Antibody variants against a Streptosporangiales regulatory protein

The antibody Fv covered the N-terminal segment of a Streptosporangiales regulatory protein and a neighboring stretch of strands, where aromatic and small hydrophobic side chains lay among lysines and arginines. All structures and binding changes were computed, not measured, with each outcome reflecting how a structure prediction rated the interface.

Target sequence: MRNIPVDLSALTFVCVSPPRPKLVNQETGEVKTDRNGQTVFTVGLSAADAMGRVDLLNVAVVGDQSVTIGEVVTPVGLVAFPWEAVLGGEKRWGVAYRADRIAPVSAVAPPPASASSGSSDSSAAAGVA

Starting antibody: VH: EVQLVESGGGLVQPGGSLRLSCAASGFSFSSDWMSWVRQAPGKGLEWVASIWPEYGSTDYADSVKGRFTISADTSKNTAYLQMNSLRAEDTAVYYCARKDDIYHGMDLWGQGTLVTVSS VL: DIQMTQSPSSLSASVGDRVTITCRASQDIYRELAWYQQKPGKAPKLLIYSASRLDSGVPSRFSGSGSGTDFTLTISSLQPEDFATYYCQQKYDSPLTFGQGTKVEIK

Predicted complex (target, then binder):
């Protein structure tokens, strides 16, 4: 099976569902954690192309994300993982999505200060990609 | 403490069968990839099989496809490798490893269990 | 199958040296690459994932770089505990292939 990096350059993403803990067991309420015990969240995004076609994605990400419904975002490191299985004797398939983080496009929250030496360009602070 | 412990290795004749177990403790692996990776004596690492219990998805190296079966029992927090029609080239230390699907790495490994296939 | 070629296959170095190990994929694997350290008689240990991200608890003297087909592991100042065999692994497509390994030995 293949991990498919998503080309973001032709897509616009908007948060349509706030970050929520990803459940691994709906009956017990057990949440998914990473190897460090941090909670995995799911964020709902709309993905629109230049033709106006829109897809809805549930994107897994480690840690709470500071995004709200309606924000234009960049799902940094977005990867699609197509899966298939036999569950209860039936073939099933889907696509799982994950990202490293969900960054607000309009709020150019700087990365750690160590990255600032090359970021004196004021255009980056204005939401220019 | 977070760990993986393999068991079930041993000496077996060609054509024989063996079942390896990988017991996880300190975490639930139901949403992680669990993998078997083997290392023949003096050789490098070879991926064998993986399971993603959340979806029931499995994948196999071509060299073992049709002979080996990976499975998981999430209620026992244990993964298994059923090895059938064993060959001399299957002789190796078998490691189980957790692959965190978020970080894309095998971040937790057991100590391994030796499988020797010899007449 | 995606083949991973490491270079060099072995090297000798002294404590304090900068060590560089390369890994080349036979096709584009984006950043779906991990680096592992293995000491004799021990299981591999994850060092770097997603080509450049250090695993938790890994010393900052380790760094990874690259994308696409060409990747590098660097140890900025070799320490006595760093003498081991290092493997790269691609996770882009099955089979999940490893490089052949690079043995780092005491000079």
């Amino acid at each position: 099976m293949r991990n498919i990096p998503v080309d973001l350059s032709a897509l616009t993403f908007v948060c349509v569902s706030p970050p929520r803990p990803k459940l691994v067991n709906q009956e017990t309420g057990e949440v998914k954690t990473d190897r460090n015990g941090q909670t995995v969240f799911t964020v709902g995004l709309s993905a629109a192309d230049a033709m106006g076609r829109v897809d809805l994605l549930n994107v897994a990400v480690v840690g709470d994300q500071s995004v709200t419904i309606g924000e234009v975002v960049t799902p940094v490191g977005l990867v699609a993982f197509p899966w298939e299985a036999v569950l209860g004797g039936e073939k099933r398939w889907g696509v799982a999505y994950r990202a490293d983080r969900i960054a607000p496009v309009s709020a150019v929250a700087p990365p750690p200060a160590s990255a600032s030496s090359g970021s004196s360009d004021s255009s980056a602070a204005a939401g220019v990609a | 403490e977070v760990q993986l412990v393999e068991s079930g290795g041993g000496l077996v004749q060609p054509g024989g069968s063996l079942r390896l177990s990988c017991a996880a403790s300190g975490f639930s692996f139901s949403s992680d990839w669990m993998s078997w990776v083997r290392q023949a004596p003096g050789k490098g690492l070879e991926w064998v099989a993986s399971i993603w219990p959340e979806y029931g998805s499995t994948d196999y190296a071509d060299s073992v496809k049709g002979r080996f079966t990976i499975s998981a029992d999430t209620s026992k927090n244990t993964a298994y490798l059923q090895m059938n029609s064993l060959r001399a080239e299957d002789t190796a230390v078998y490691y189980c490893a957790r692959k965190d699907d978020i970080y894309h790495g095998m971040d937790l490994w057991g100590q391994g269990t030796l499988v020797t296939v010899s007449s | 199958d995606i083949q991973m070629t490491q270079s060099p296959s072995s090297l000798s170095a002294s404590v304090g040296d900068r060590v560089t190990i390369t890994c080349r994929a036979s096709q584009d694997i984006y950043r779906e690459l991990a680096w592992y350290q293995q000491k004799p008689g021990k299981a591999p240990k994850l060092l770097i994932y997603s080509a450049s991200r250090l695993d938790s608890g890994v010393p900052s003297r380790f760094s990874g770089s690259g994308s696409g087909t060409d990747f590098t592991l660097t140890i900025s100042s070799l320490q006595p505990e760093d003498f081991a065999t290092y493997y790269c692994q691609q996770k882009y497509d099955s089979p999940l292939t490893f490089g052949q390994g690079t043995k780092v030995e005491i000079k």

Numbering is sequential along each chain. Antibody residues are marked heavy or light, and all others belong to the target.

1. The first mutation was S to L at heavy position 31, where the CDR-H1 serine had hydrogen-bonded to target K32. It was predicted to boost binding and entered the parent sequence. Leucine lay against target K22, V24 and K32, and heavy D101 gained a salt bridge to K22. The valine and the lysines' hydrocarbon stems probably suited a larger nonpolar side chain.

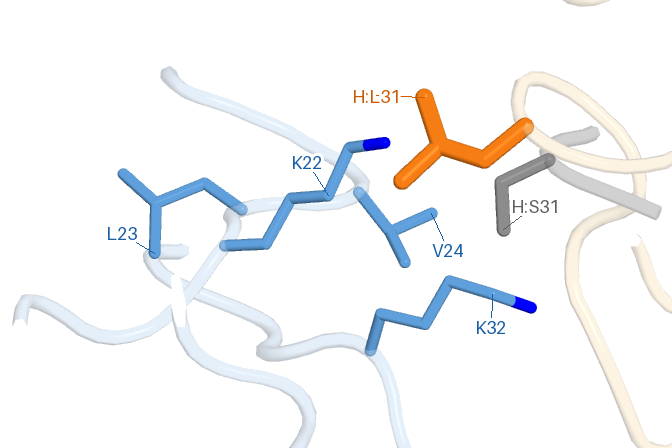
Heavy S31 (old, gray) and its leucine replacement (new, orange) are shown with target K22, V24 and K32 (blue). Throughout, dashed lines are the polar contacts of just the one model drawn; only those that persist from model to model count as bonds in the text.

2. This variant combined W to M at heavy position 52 (CDR-H2) with H to S at heavy position 104 (CDR-H3). The tryptophan had touched target F81 and A96, and the histidine N3, F81 and R98. Predicted binding stayed about level, and the parent sequence was kept. Methionine found no steady partner and serine only grazed R98. Heavy W33 picked up F81, perhaps compensating in part.

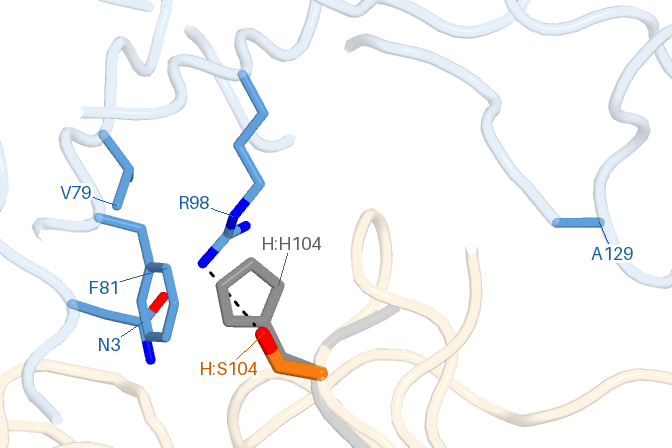
H to S at heavy position 104 is shown with target N3, F81 and R98.

3. E to S at light position 32 (CDR-L1) came with L to M at light position 96 (CDR-L3). The glutamate had hydrogen-bonded to target N3, while the leucine had hardly reached M1. The calculation had no real preference, so neither was retained. Both replacements made only glancing contact. A new salt bridge from heavy D101 to target R98 may have offset the lost bond.

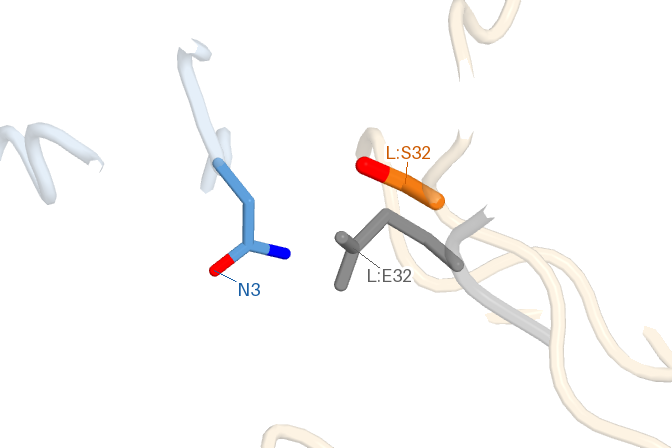
E to S at light position 32 appears beside target N3.

4. Next came Y to H at heavy position 55 (CDR-H2) and K to V at light position 91 (CDR-L3). The tyrosine had rested on target W83 and A96, and the lysine's backbone had bonded to N3. The calculation strongly favored the pair, which joined the parent sequence. Histidine kept W83, valine kept the backbone bond, and heavy W33 and W52 gained target F81 and W83, respectively. A smaller ring may have let its neighbors settle, or removing a positive charge may have suited this basic surface.

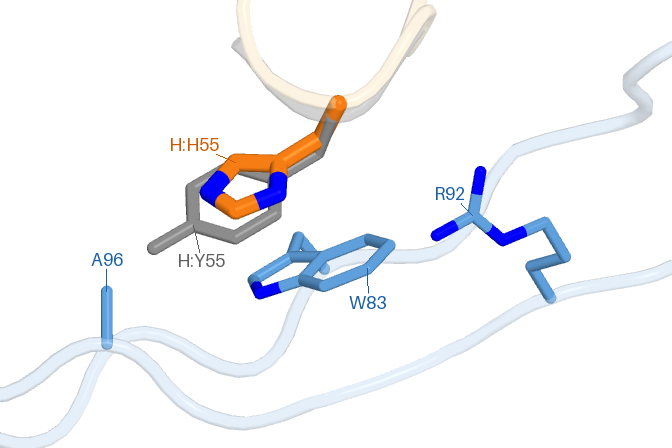
Y to H at heavy position 55 is drawn with target W83, R92 and A96.

5. The mutations were W to F at heavy position 33 (CDR-H1), which had contacted target M1 and F81, and I to L at heavy position 102 (CDR-H3), which had contacted R98. A predicted boost in binding carried both forward. Phenylalanine retained only F81, while leucine preserved the backbone hydrogen bond to R98 and also reached A60. Either could have improved the hydrophobic fit.

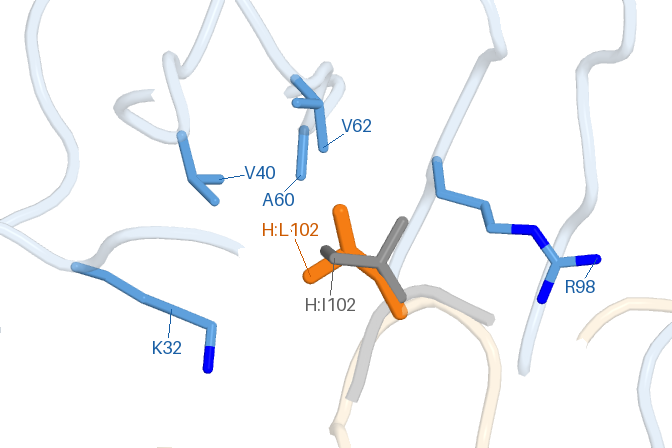
I to L at heavy position 102 appears with target A60, V62 and R98.

6. H to Y at heavy position 55 accompanied K to M at heavy position 99 (CDR-H3). The histidine had touched target W83 and bonded through its backbone to R92; the lysine had no steady partner. Binding was predicted to change little, and the parent sequence stood. Tyrosine kept W83 without the R92 bond, and methionine reached M1, so gains and losses may have cancelled.

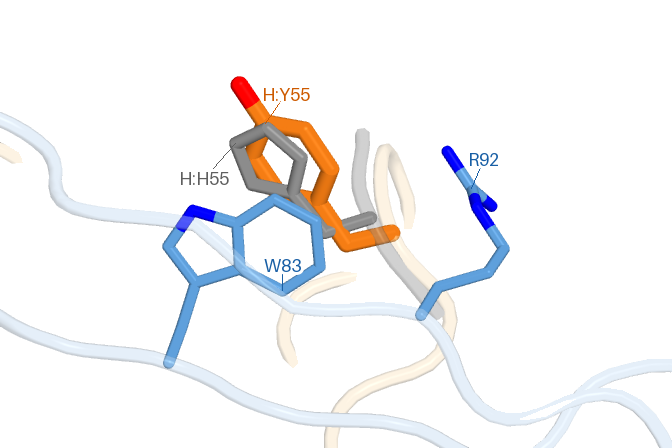
H to Y at heavy position 55 is shown near target W83 and R92.

7. Y to W at heavy position 103 replaced a CDR-H3 tyrosine lying against target R98. The calculation disfavored it, and it was dropped. Tryptophan added V61 and V62, but heavy H104 lost target N3 and F81 interactions, and light Y30 lost V79. The larger ring apparently gained contact at its neighbors' expense.

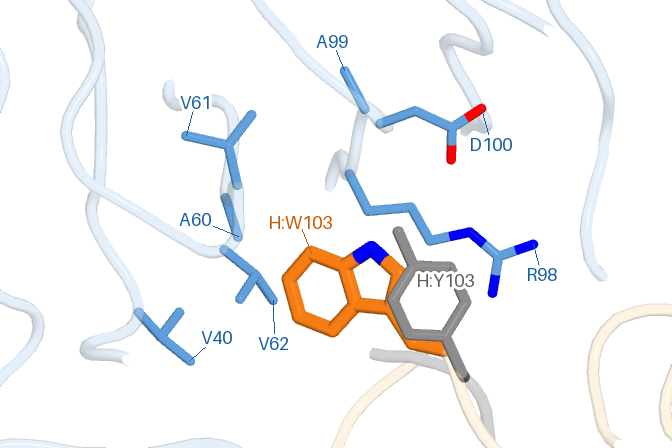
Y to W at heavy position 103 is drawn with target V61, V62 and R98.

8. R to H at light position 31 altered a CDR-L1 arginine that had formed a salt bridge with target D100 while sitting near the like-charged R98. This was predicted to diminish binding, so arginine stayed. Histidine made no lasting contact, and heavy L102 and H104 lost some packing. The salt bridge seemed to outweigh any repulsion.

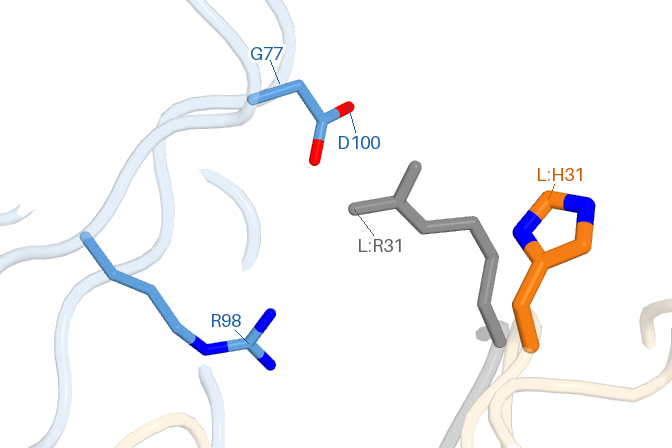
R to H at light position 31 appears with target R98 and D100.

9. F to Y at heavy position 33 and H to V at heavy position 55 changed the rings touching target F81 and W83, respectively. The variant was strongly disfavored by the calculation and set aside. Tyrosine met M1 instead of F81, valine retained W83 but lost the R92 bond, and heavy W52 left target F81. Heavy D101 also lost its bridges to target K22 and K32. Either mutation might have unsettled this region.

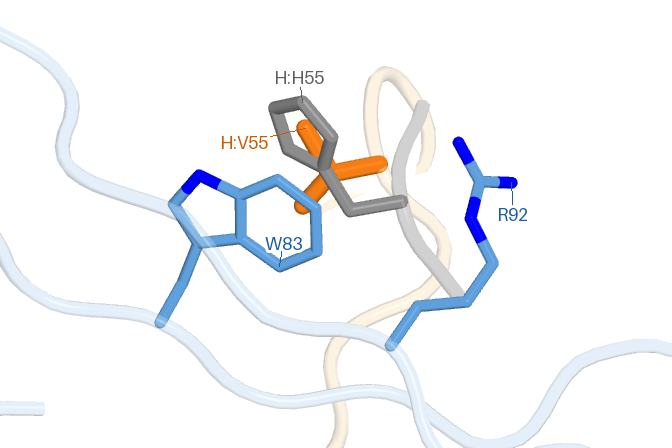
H to V at heavy position 55 is shown with target W83 and R92.

10. This variant carried D to F at heavy position 59 (CDR-H2) and D to W at heavy position 107 (CDR-H3). The former aspartate had hydrogen-bonded to the target M1 backbone, and the latter had formed a salt bridge with R35. Predicted binding diminished, leaving the parent sequence unchanged. The rings touched the same partners, but packing probably could not repay the lost polar bonds.

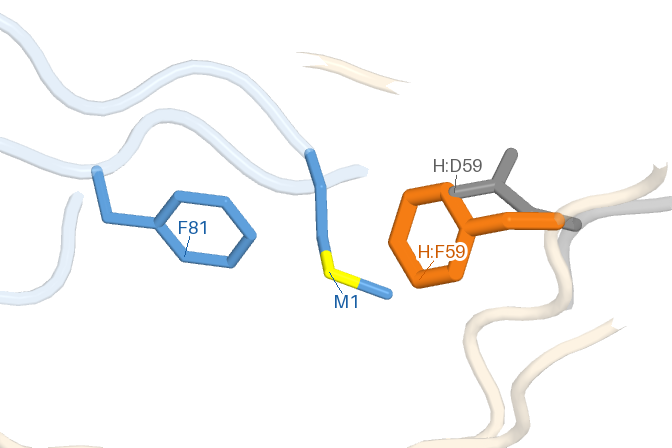
D to F at heavy position 59 is drawn beside target M1 and F81.

11. H to F at heavy position 55, a contact for target W83 and R92, was paired with Y to W at heavy position 103, a contact for R98. The calculation heavily disfavored the combination, and neither was kept. Phenylalanine held only W83, tryptophan had no steady contact, and heavy L102 lost its backbone bond to target R98. The drop exceeded that of variant 7, suggesting that phenylalanine added a cost in this setting.

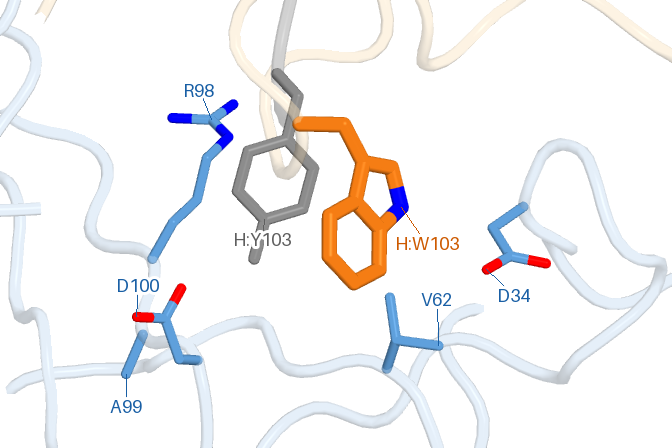
Y to W at heavy position 103 appears with target V62, R98 and D100.

12. F to M at heavy position 33 came with Y to R at light position 30 (CDR-L1). The phenylalanine had covered target F81, and the tyrosine P5 and V79. Binding was predicted to diminish sharply, so the parent sequence remained. Methionine lost F81 and arginine kept only P5. Both hydrophobic patches may have preferred a ring, though the effects were not separated.

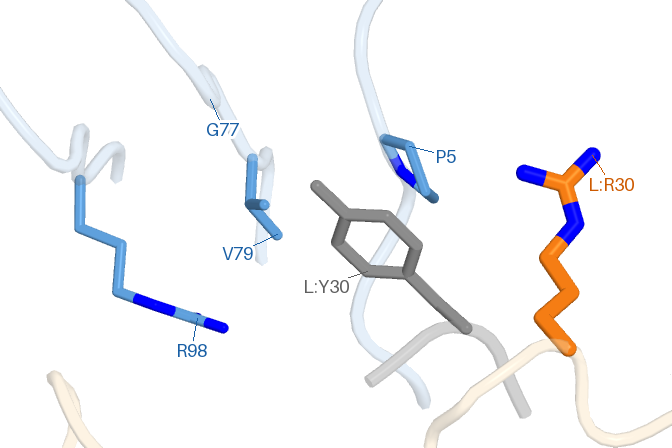
Y to R at light position 30 is shown with target P5 and V79.

13. Within CDR-H2, P to V at heavy position 53 was combined with S to A at heavy position 57. The proline had no steady target contact; the serine had touched M1 and hydrogen-bonded to the E84 backbone. The calculation favored this variant, making it the parent sequence. Alanine gave up that bond but lay against M1 and W83, and heavy W52 reached target A96. Nonpolar packing may have helped, or valine, itself without a steady contact, may have reshaped the loop.

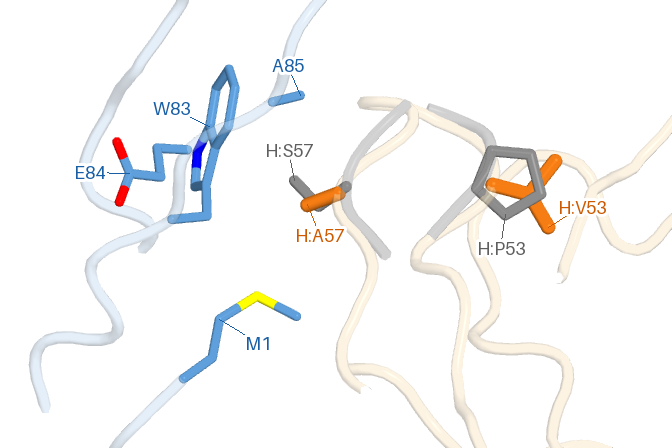
P to V at heavy position 53 and S to A at heavy position 57 appear with target M1, W83 and E84.

14. H to Y at heavy position 55 and A to S at heavy position 57 changed two residues touching target W83, the alanine also meeting M1. Together they were predicted to diminish binding and were discarded. Tyrosine stayed on W83, while serine exchanged W83 for the E84 backbone bond, possibly a poor trade.

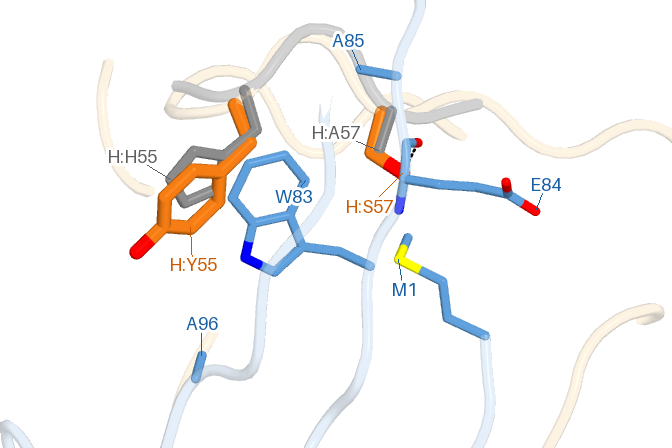
H to Y at heavy position 55 and A to S at heavy position 57 are drawn with target M1, W83 and E84.

15. A to S at heavy position 57, which had touched target M1 and W83, was paired with D to S at light position 93 (CDR-L3), a salt-bridge partner of R2. The calculation disfavored the pair, and the parent sequence held. Heavy S57 again swapped target W83 for E84, and light S93 touched R2 without the charge pairing. Either loss could have contributed.

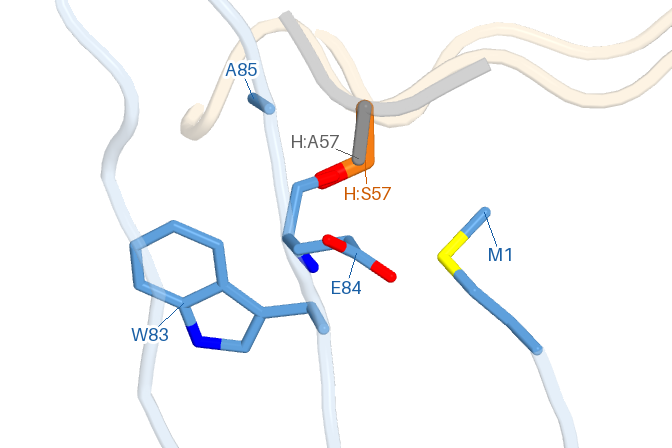
A to S at heavy position 57 is shown with target M1, W83 and E84.

Variant 13 was the best overall and was predicted to bind far better than the starting antibody. It carried heavy L31, F33, V53, H55, A57 and L102, together with light V91.

Final antibody: VH: EVQLVESGGGLVQPGGSLRLSCAASGFSFSLDFMSWVRQAPGKGLEWVASIWVEHGATDYADSVKGRFTISADTSKNTAYLQMNSLRAEDTAVYYCARKDDLYHGMDLWGQGTLVTVSS VL: DIQMTQSPSSLSASVGDRVTITCRASQDIYRELAWYQQKPGKAPKLLIYSASRLDSGVPSRFSGSGSGTDFTLTISSLQPEDFATYYCQQVYDSPLTFGQGTKVEIK

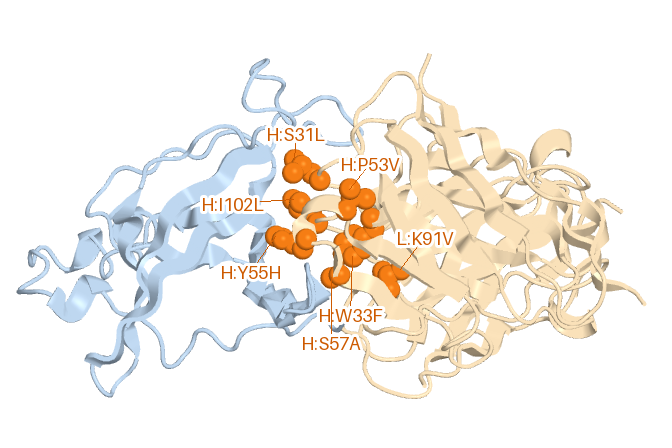
The final complex is shown with the target pale blue, the antibody pale orange and the side chains that differ from the start as orange spheres.

The predictions favored nonpolar contacts of moderate size. The clearest was leucine at heavy 31 against target K22, V24 and K32, the only gain traced to a single mutation. Target F81 and W83 were best covered by heavy F33, W52, H55 and A57, although a variant lacking heavy W52 was tolerated. Heavy L102 met target A60 and R98, light Y30 covered P5 and V79, and the backbone of light 91, 92 and 94 held the target's N terminus.

Around these contacts, the predictions favored complementary charges: acids at heavy 101, heavy 107 and light 93 for the target's lysines, R35 and R2, respectively, and arginine at light 31 for target D100. They argued against tryptophan at heavy 103 and histidine at light 31. From paired mutations only, they also discouraged tyrosine or methionine at heavy 33, valine or phenylalanine at heavy 55, serine at heavy 57, arginine at light 30, and trading bonded aspartates for bulky rings.